Researcher: The target is an AraC effector-binding domain-containing protein from an Armatimonadota bacterium.

Target sequence: MATPEIVEHRGLTVVGVEFPDASEKPHLTPYVWATLAARIGDIPNLVDPHLLYGIWYRKPDAVRPSYLVGVEVSHVATLPRGVAPRVIIAGSFVRAIHRGDVARIGETYAAIKHWMRWKDVEPRETATFEVYNTRQRITDEYEVAIHEPVT

Starting minibinder: DAFDDDDFFSSAGYFGLARKFMLLFLALIDEIVELYRAAGRSAEARRRIRRAAEEKIEIAMEIYDRAMERFERDFRRRRRR

Predicted starting complex, target first:
């Protein structure tokens, strides 16, 4: 993993497919991406369809985080069934690049968590997001940009 | 924080397999978007793309289902030791 860095990131309006049970049923996550694939042609106002987002967030009553996979839109219009909006608030994030086998992305998350503790960087209780840039070759060496919210 | 102190991704087997099949769906999404862009407003072309996309998605999901069933059998076998 390359050295994490703290960056300022603009806000994002993402629309996509929610998966509230993601932490309990991780084996169902590919179905969520498949649903997005089935709906993408009906989503208006795409900003950059080559940037796909994975968003981890926690609902107020939830013990575990939920997941959403989606695309950025310039504004929310009529959405196809099963597609919902979620806003990423502008602010500071620890940005880290996962390179290599996507199956090992959890090791990168663990390394970010360790780095933040070691550097005394305070997490914010808001959404974490992953950026998947499909302009890259989609291979086992695919780079995923992870954004962990910080104060 | 999207993650607590427990290693949410410590179940790497499930998330790892799911992430690999995510690559298949990322590639499929990219292809679908480019096909719709090329079709423009053609209703016939868009209907054809929708049908083809649904078929590819179904095939990919079936492959994933079989891979996951095999993973679960192997995982249960190891746990019984």
């Amino acid at each position: 993993m390359a050295t994490p860095e703290i960056v300022e990131h603009r806000g994002l309006t993402v629309v996509g497919v929610e998966f509230p049970d993601a932490s309990e049923k991780p084996h169902l996550t590919p179905y969520v991406w498949a649903t997005l694939a089935a709906r993408i042609g009906d989503i208006p106002n795409l900003v950059d369809p080559h940037l796909l987002y994975g968003i981890w967030y926690r609902k107020p009553d939830a013990v575990r985080p939920s997941y959403l996979v989606g695309v950025e839109v310039s504004h929310v219009a009529t959405l196809p069934r099963g597609v919902a909006p979620r806003v990423i608030i502008a602010g500071s994030f620890v940005r880290a690049i996962h390179r290599g086998d996507v199956a090992r992305i959890g090791e990168t998350y663990a390394a970010i968590k360790h780095w933040m503790r070691w550097k005394d960087v305070e997490p914010r209780e808001t959404a974490t997001f992953e950026v998947y840039n499909t302009r890259q070759r989609i291979t086992d060496e695919y780079e995923v940009a992870i954004h962990e919210p910080v104060t | 924080d999207a993650f607590d102190d427990d290693d949410f991704f410590s179940s790497a087997g499930y998330f790892g397999l799911a992430r690999k099949f995510m690559l298949l769906f990322l590639a499929l999404i990219d292809e679908i978007v480019e096909l719709y862009r090329a079709a423009g407003r053609s209703a016939e072309a868009r209907r054809r793309i929708r049908r083809a996309a649904e078929e590819k998605i179904e095939i990919a999901m079936e492959i994933y289902d079989r891979a996951m069933e095999r993973f679960e059998r192997d995982f249960r076998r190891r746990r019984r030791r």

Modeller: Every structure and outcome here is a computed prediction, not an experimental measurement.

Researcher: If I swap F to L at position 3 of the binder, does binding go down?

Modeller: No, predicted binding holds steady. F3, in a loop, rests against the target's Y109, while leucine finds no lasting partner. That contact seems dispensable, and the starting design remains the current lead.

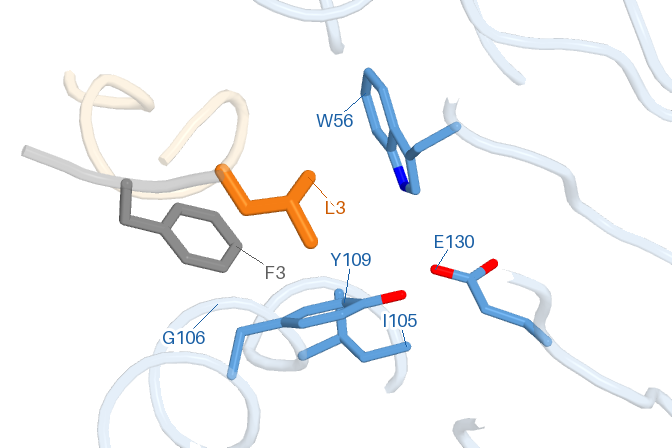
F to L at position 3 near target W56, Y109 and E130, with the old side chain gray, the new one orange and target residues blue. Only one of the repeated predictions is pictured each time, with dashes for its possible hydrogen bonds; some don't hold up in repeat predictions, and the text doesn't count them.

Researcher: How does binding shift, if at all, with M to F at position 61?

Modeller: It shifts downward in the prediction, so methionine stays. Both side chains reach from the binder's second helix to the target's Y31 and A34, but binder M68 and I29 lose contacts with target H27 and W33, respectively. The rigid ring may fit less comfortably than flexible methionine.

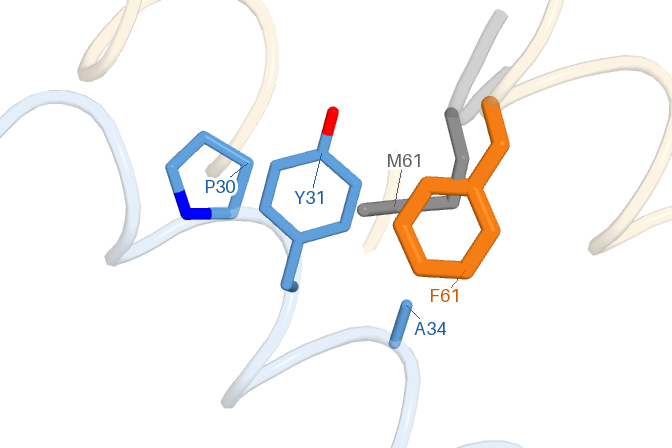
M to F at position 61, with target P30, Y31 and A34.

Researcher: What's the effect of F to N at position 8?

Modeller: Neutral, as modelled. Neither residue at this loop position makes steady contact with the target, and the swap is not kept.

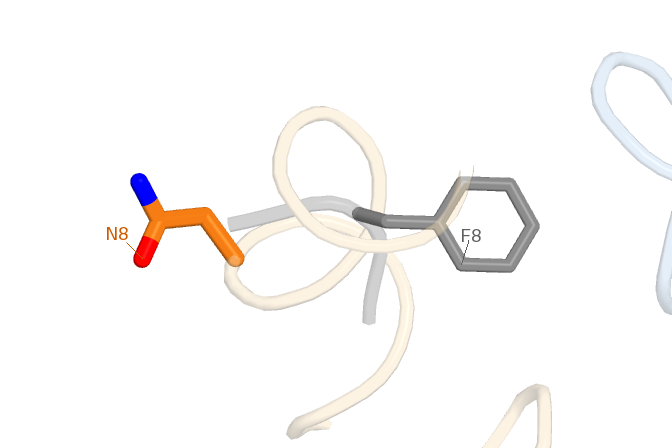
F to N at position 8, with no target residue close enough to draw.

Researcher: Does F to K at position 15 lose or gain affinity against the current lead?

Modeller: It gains predicted affinity and becomes the current lead. F15, in the first helix, lies against the target's P26, whereas lysine only grazes target A103. The contacts don't explain the gain, though a charged side chain may suit a partly exposed spot better than an aromatic ring.

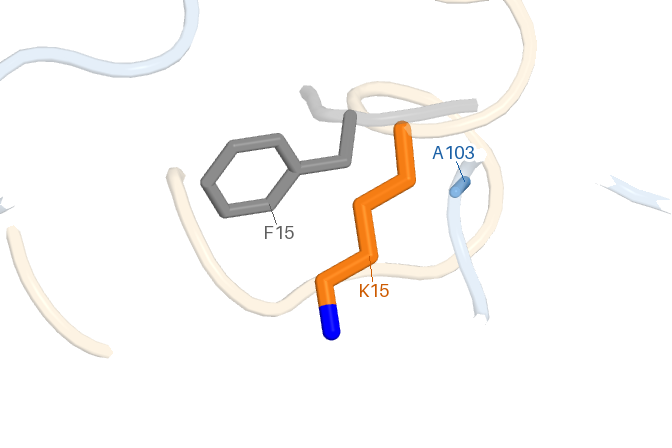
F to K at position 15, with target A103.

Researcher: On this lead, is F to L at position 3 likely to make the binder stickier?

Modeller: No, binding is predicted to be unchanged. Here even phenylalanine has no steady hold on the target, and leucine adds none. F3 stays.

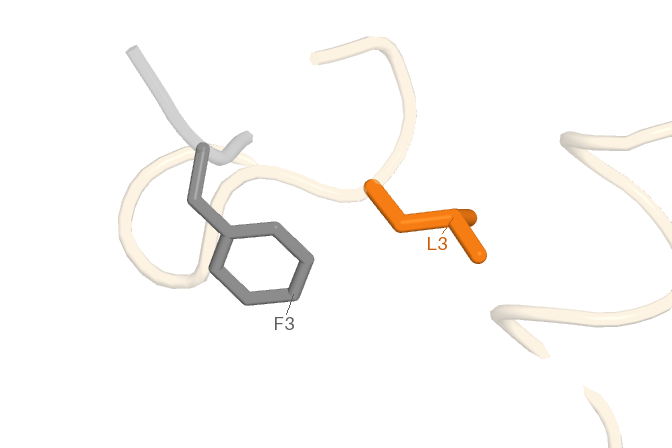
F to L at position 3, with no target residue within drawing range.

Researcher: If I introduce V to Q at position 33, does binding drop?

Modeller: No, it is expected to hold. Glutamine keeps valine's contacts with the target's I40 and P49 and adds a hydrogen bond to the P49 backbone. The neighbouring binder E34, however, loses its hydrogen bond and packing with target H50. The two effects may cancel, and valine stays.

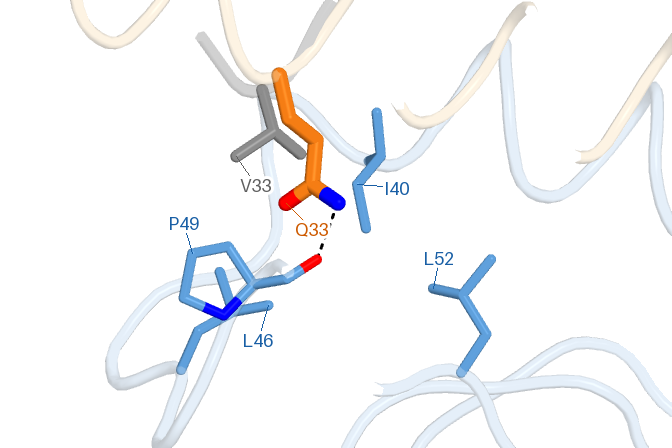
V to Q at position 33, with target I40, P49 and L52.

Researcher: Which way, if any, does binding move with M to E at position 22?

Modeller: Upward, by prediction, making this the current lead. Methionine, in the first helix, touches the target's W33, V102 and Y132. Glutamate instead lies along target T29, P30 and W33, and hydrogen-bonds to the tryptophan, whose ring NH can donate to a carboxylate. Binder L23 takes up the contact with target Y132, and binder I29 gains one with target W33. The benefit may come from this rearranged packing rather than from the charge.

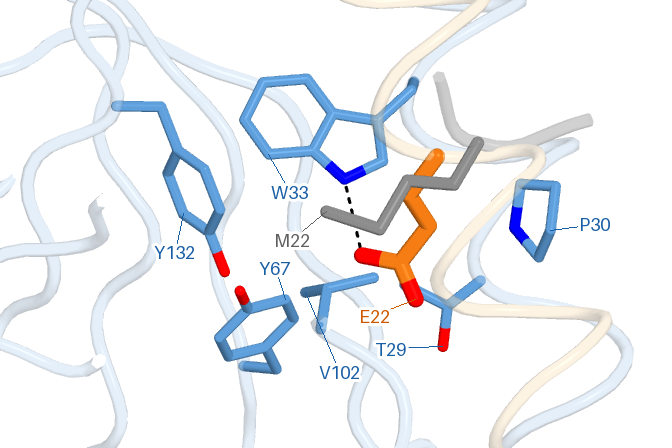
M to E at position 22, with target T29, P30, W33, V102 and Y132.

Researcher: What's the effect of F to I at position 25 together with D to G at position 30?

Modeller: Positive, in the prediction, and both swaps enter the current lead. In the first helix, F25 spans the target's P30, W33 and A34, while isoleucine touches only W33. Binder D30 hydrogen-bonds to target H50 and T134, which glycine scarcely reaches. Meanwhile binder V33 gains contact with target H50, and binder M61 with target P30. Smaller side chains may let the helices settle better, but neither swap can be credited alone.

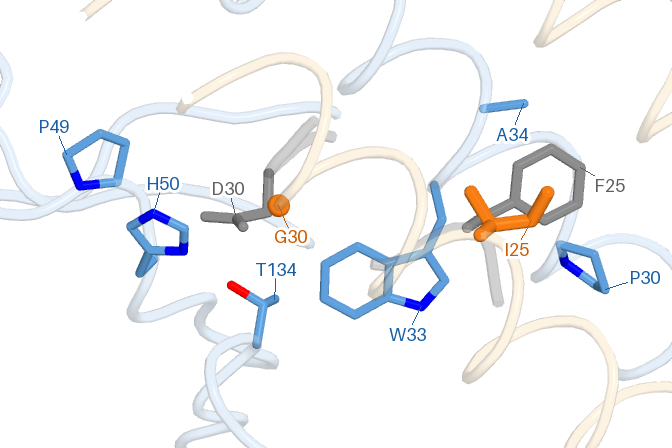
F to I at position 25 and D to G at position 30, with target P30, W33, A34, H50 and T134.

Researcher: Does R to M at position 19 gain or lose affinity?

Modeller: Neither, as computed, so arginine stays. From the first helix, it lies against the target's V102 and A103 and hydrogen-bonds to Y132 and the V102 backbone. Methionine gives up those bonds but keeps the packing and adds target I105. Nonpolar contact may be enough here.

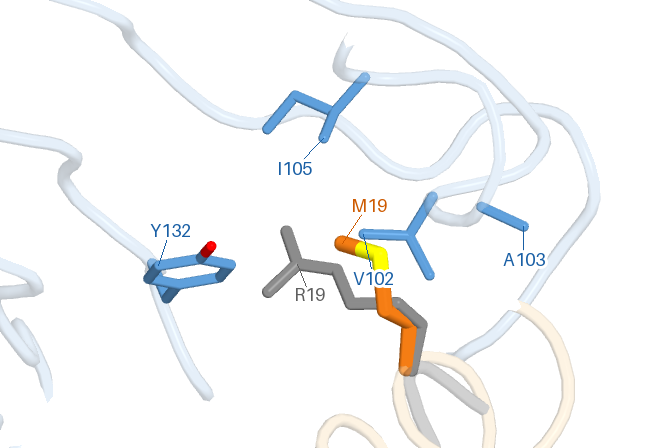
R to M at position 19, with target V102, A103, I105 and Y132.

Researcher: Is K to R at position 20 likely to tighten binding?

Modeller: No, the prediction is about level. Both positive side chains form a salt bridge from the first helix to the target's D101. Arginine also touches target A103, with no evident benefit, so lysine stays.

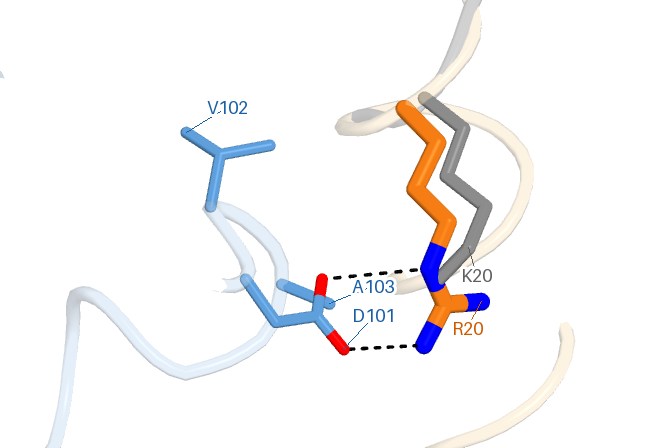
K to R at position 20, with target D101, V102 and A103.

Researcher: If I make L to I at position 26, does binding fall?

Modeller: No, modelled binding holds steady. Both isomers reach from the first helix to the target's W33, L52 and Y132, a hydrophobic patch that seems to accept either branching pattern. Leucine is retained.

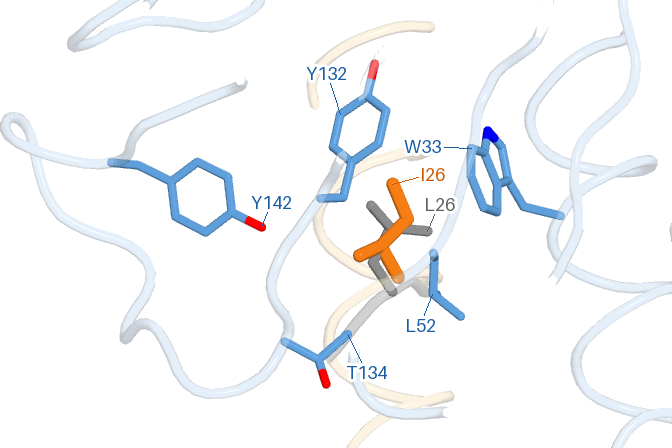
L to I at position 26, with target W33, L52 and Y132.

Researcher: How does binding respond to R to A at position 50?

Modeller: It doesn't shift in the prediction. Alanine removes the salt bridge from the second helix to the target's D42, and binder K20 also loses its bridge to target D101. Such pairs may contribute little when water competes for the charges. The current lead keeps R50.

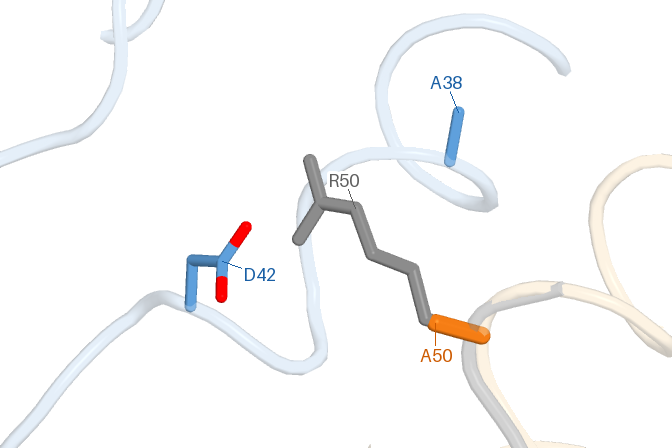
R to A at position 50, with target A38 and D42.

Researcher: What's the verdict on E to D at position 22?

Modeller: Neutral, by prediction. The shorter aspartate still touches the target's T29, P30 and W33, but hydrogen-bonds to T29 instead of W33. The bond to tryptophan therefore looks replaceable. Glutamate stays.

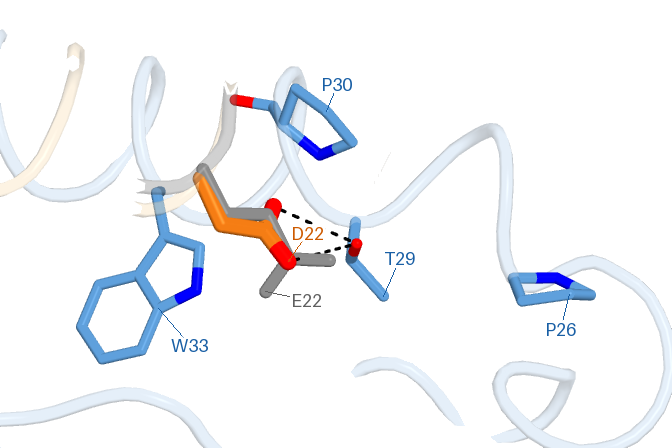
E to D at position 22, with target T29, P30 and W33.

Researcher: Against the current lead, does R to Y at position 19 lose or gain affinity?

Modeller: Neither gain nor loss is predicted, and R19 stays. Tyrosine covers the target's V102 and A103 without arginine's hydrogen bonds. As with methionine, covering that surface seems sufficient.

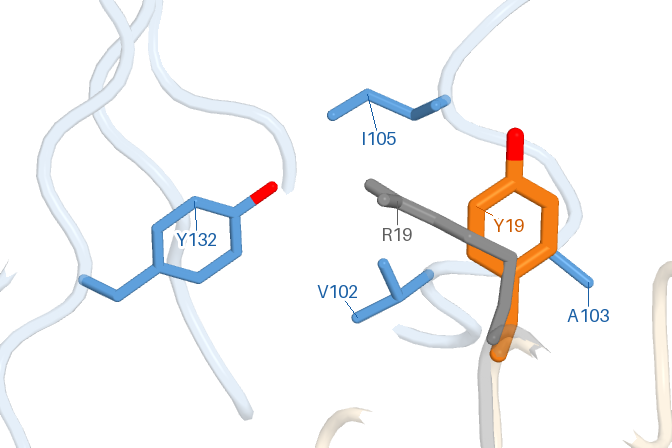
R to Y at position 19, with target V102, A103 and Y132.

Researcher: Is V to Q at position 33, together with M to S at position 61, likely to make it stickier?

Modeller: No, it is predicted to be less sticky, and neither swap is kept. Glutamine trades contact with the target's H50 for I40 and again bonds to the P49 backbone. Small, polar serine hardly reaches target Y31 and A34, where methionine covers both of them and P30. Glutamine alone was neutral on an earlier lead, so the lost packing at binder position 61 is the likelier cause, though this step doesn't isolate it.

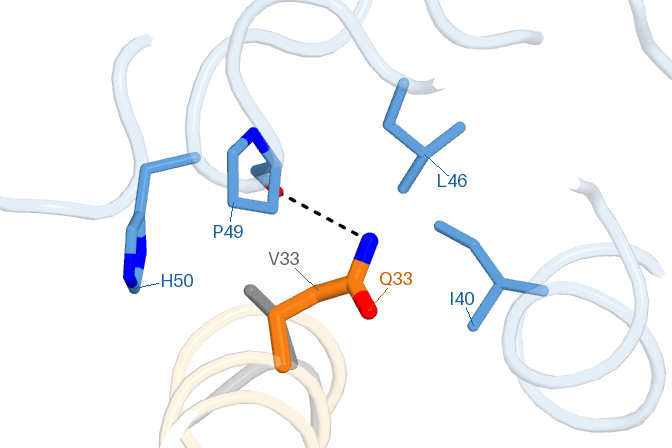
V to Q at position 33, with target I40, P49 and H50.

Researcher: If I combine E to V at position 22 with V to Q at position 33, does binding go down?

Modeller: No, it holds steady as modelled, so the current lead stands. Glutamine again bonds to the backbone of target P49. Valine at 22 keeps the contacts with target T29, P30 and W33 without a hydrogen bond. Unless the swaps offset each other, position 22 needs no charge. What glutamate, aspartate and valine share is contact with target T29 and P30, which methionine lacks.

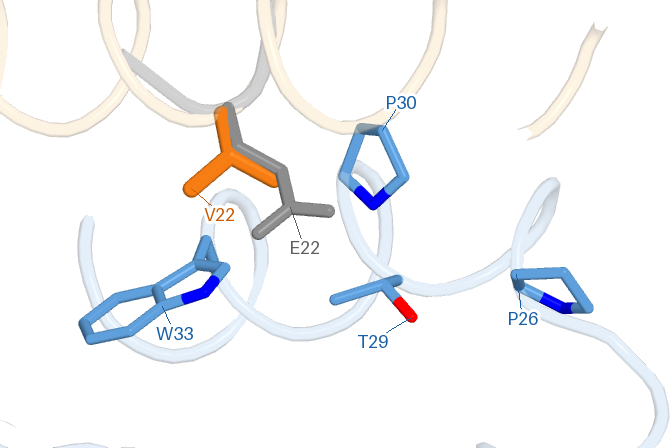
E to V at position 22, with target T29, P30 and W33.

Researcher: Does binding shift at all with F to M at position 9?

Modeller: No shift is predicted. Methionine reaches from the loop to the target's H27, where phenylalanine has no steady contact in this lead. That peripheral touch appears to add little, and F9 stays.

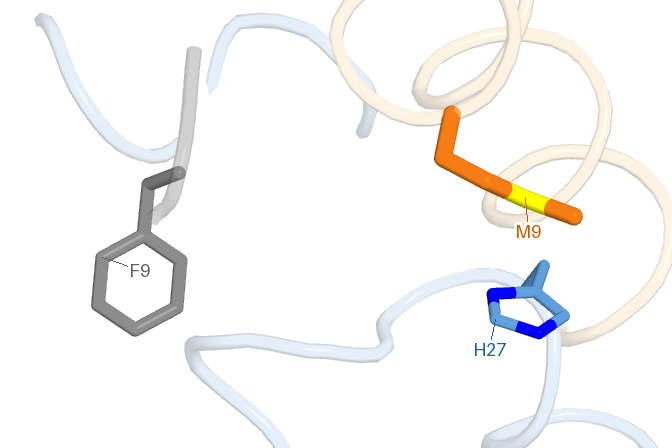
F to M at position 9, with target H27.

Researcher: What does F to N at position 8 do on the current lead?

Modeller: Nothing, as predicted before. Neither the aromatic ring nor the polar amide engages the target, so the swap is left out.

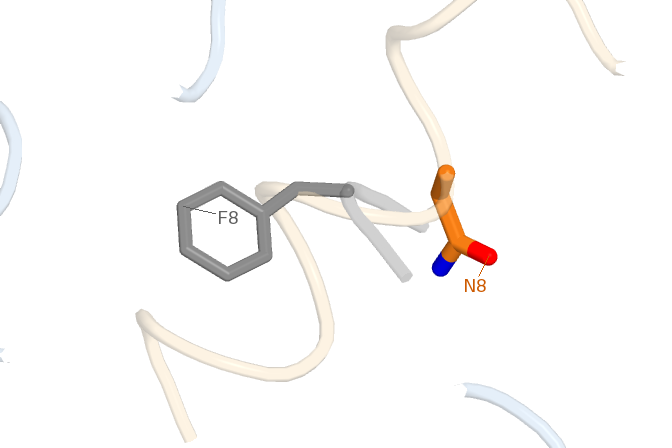
F to N at position 8, with no target residue near enough to show.

Researcher: Does F to L at position 8 gain or lose affinity?

Modeller: Neither, in the computed comparison. Leucine makes no lasting target contact either, so this loop position seems to lie outside the interface. F8 stays.

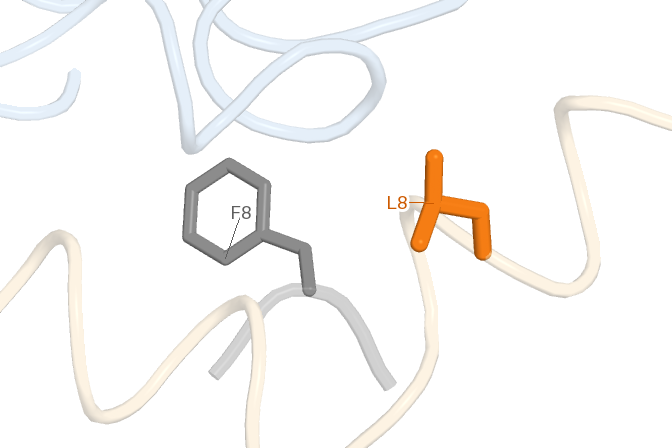
F to L at position 8, with no target residue close enough to appear.

Researcher: Which design comes out best overall?

Modeller: The one carrying F to K at position 15, M to E at position 22, F to I at position 25 and D to G at position 30. It is predicted to bind far better than the start, with a confidently modelled interface.

Final sequence: DAFDDDDFFSSAGYKGLARKFELLILALIGEIVELYRAAGRSAEARRRIRRAAEEKIEIAMEIYDRAMERFERDFRRRRRR

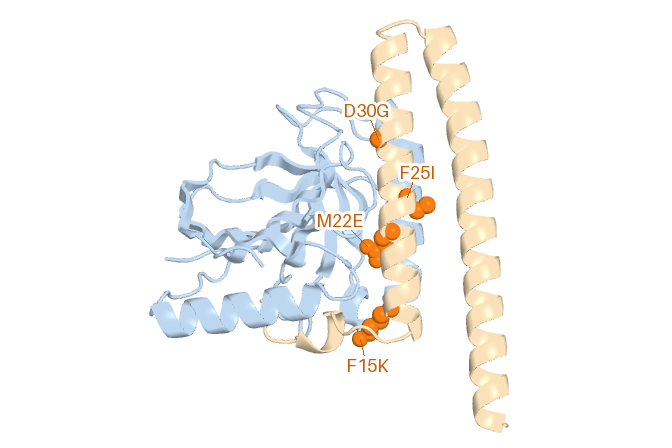
The whole final complex, with the target pale blue, the binder pale orange and the side chains that differ from the start as orange spheres.

Researcher: What does this target want from a binder?

Modeller: The predictions favor close, largely nonpolar packing from two helices. In the first, hydrophobic binder L23, I25, L26 and I29 together cover target W33, L52, Y132 and their neighbours, with isoleucine also acceptable at 26. Binder position 22 favors a side chain that lies against target T29, P30 and W33, as glutamate, aspartate and apparently valine do. Position 19 needs to cover target V102 and A103, but can be arginine, methionine or tyrosine. Lysine is preferred to phenylalanine at 15, and the smaller I25 and G30 are favored as a pair.

In the second helix, the predictions favor flexible, hydrophobic M61 against target P30, Y31 and A34. Binder I57, Y64 and D65 also meet that part of the target, though they were never varied. Avoid phenylalanine at 61, and probably a small polar residue there too. Little predicted gain comes from the swaps at loop positions 3, 8 and 9 or from an extra hydrogen bond at 33, and the binder's salt bridges to target D42 and D101 look optional.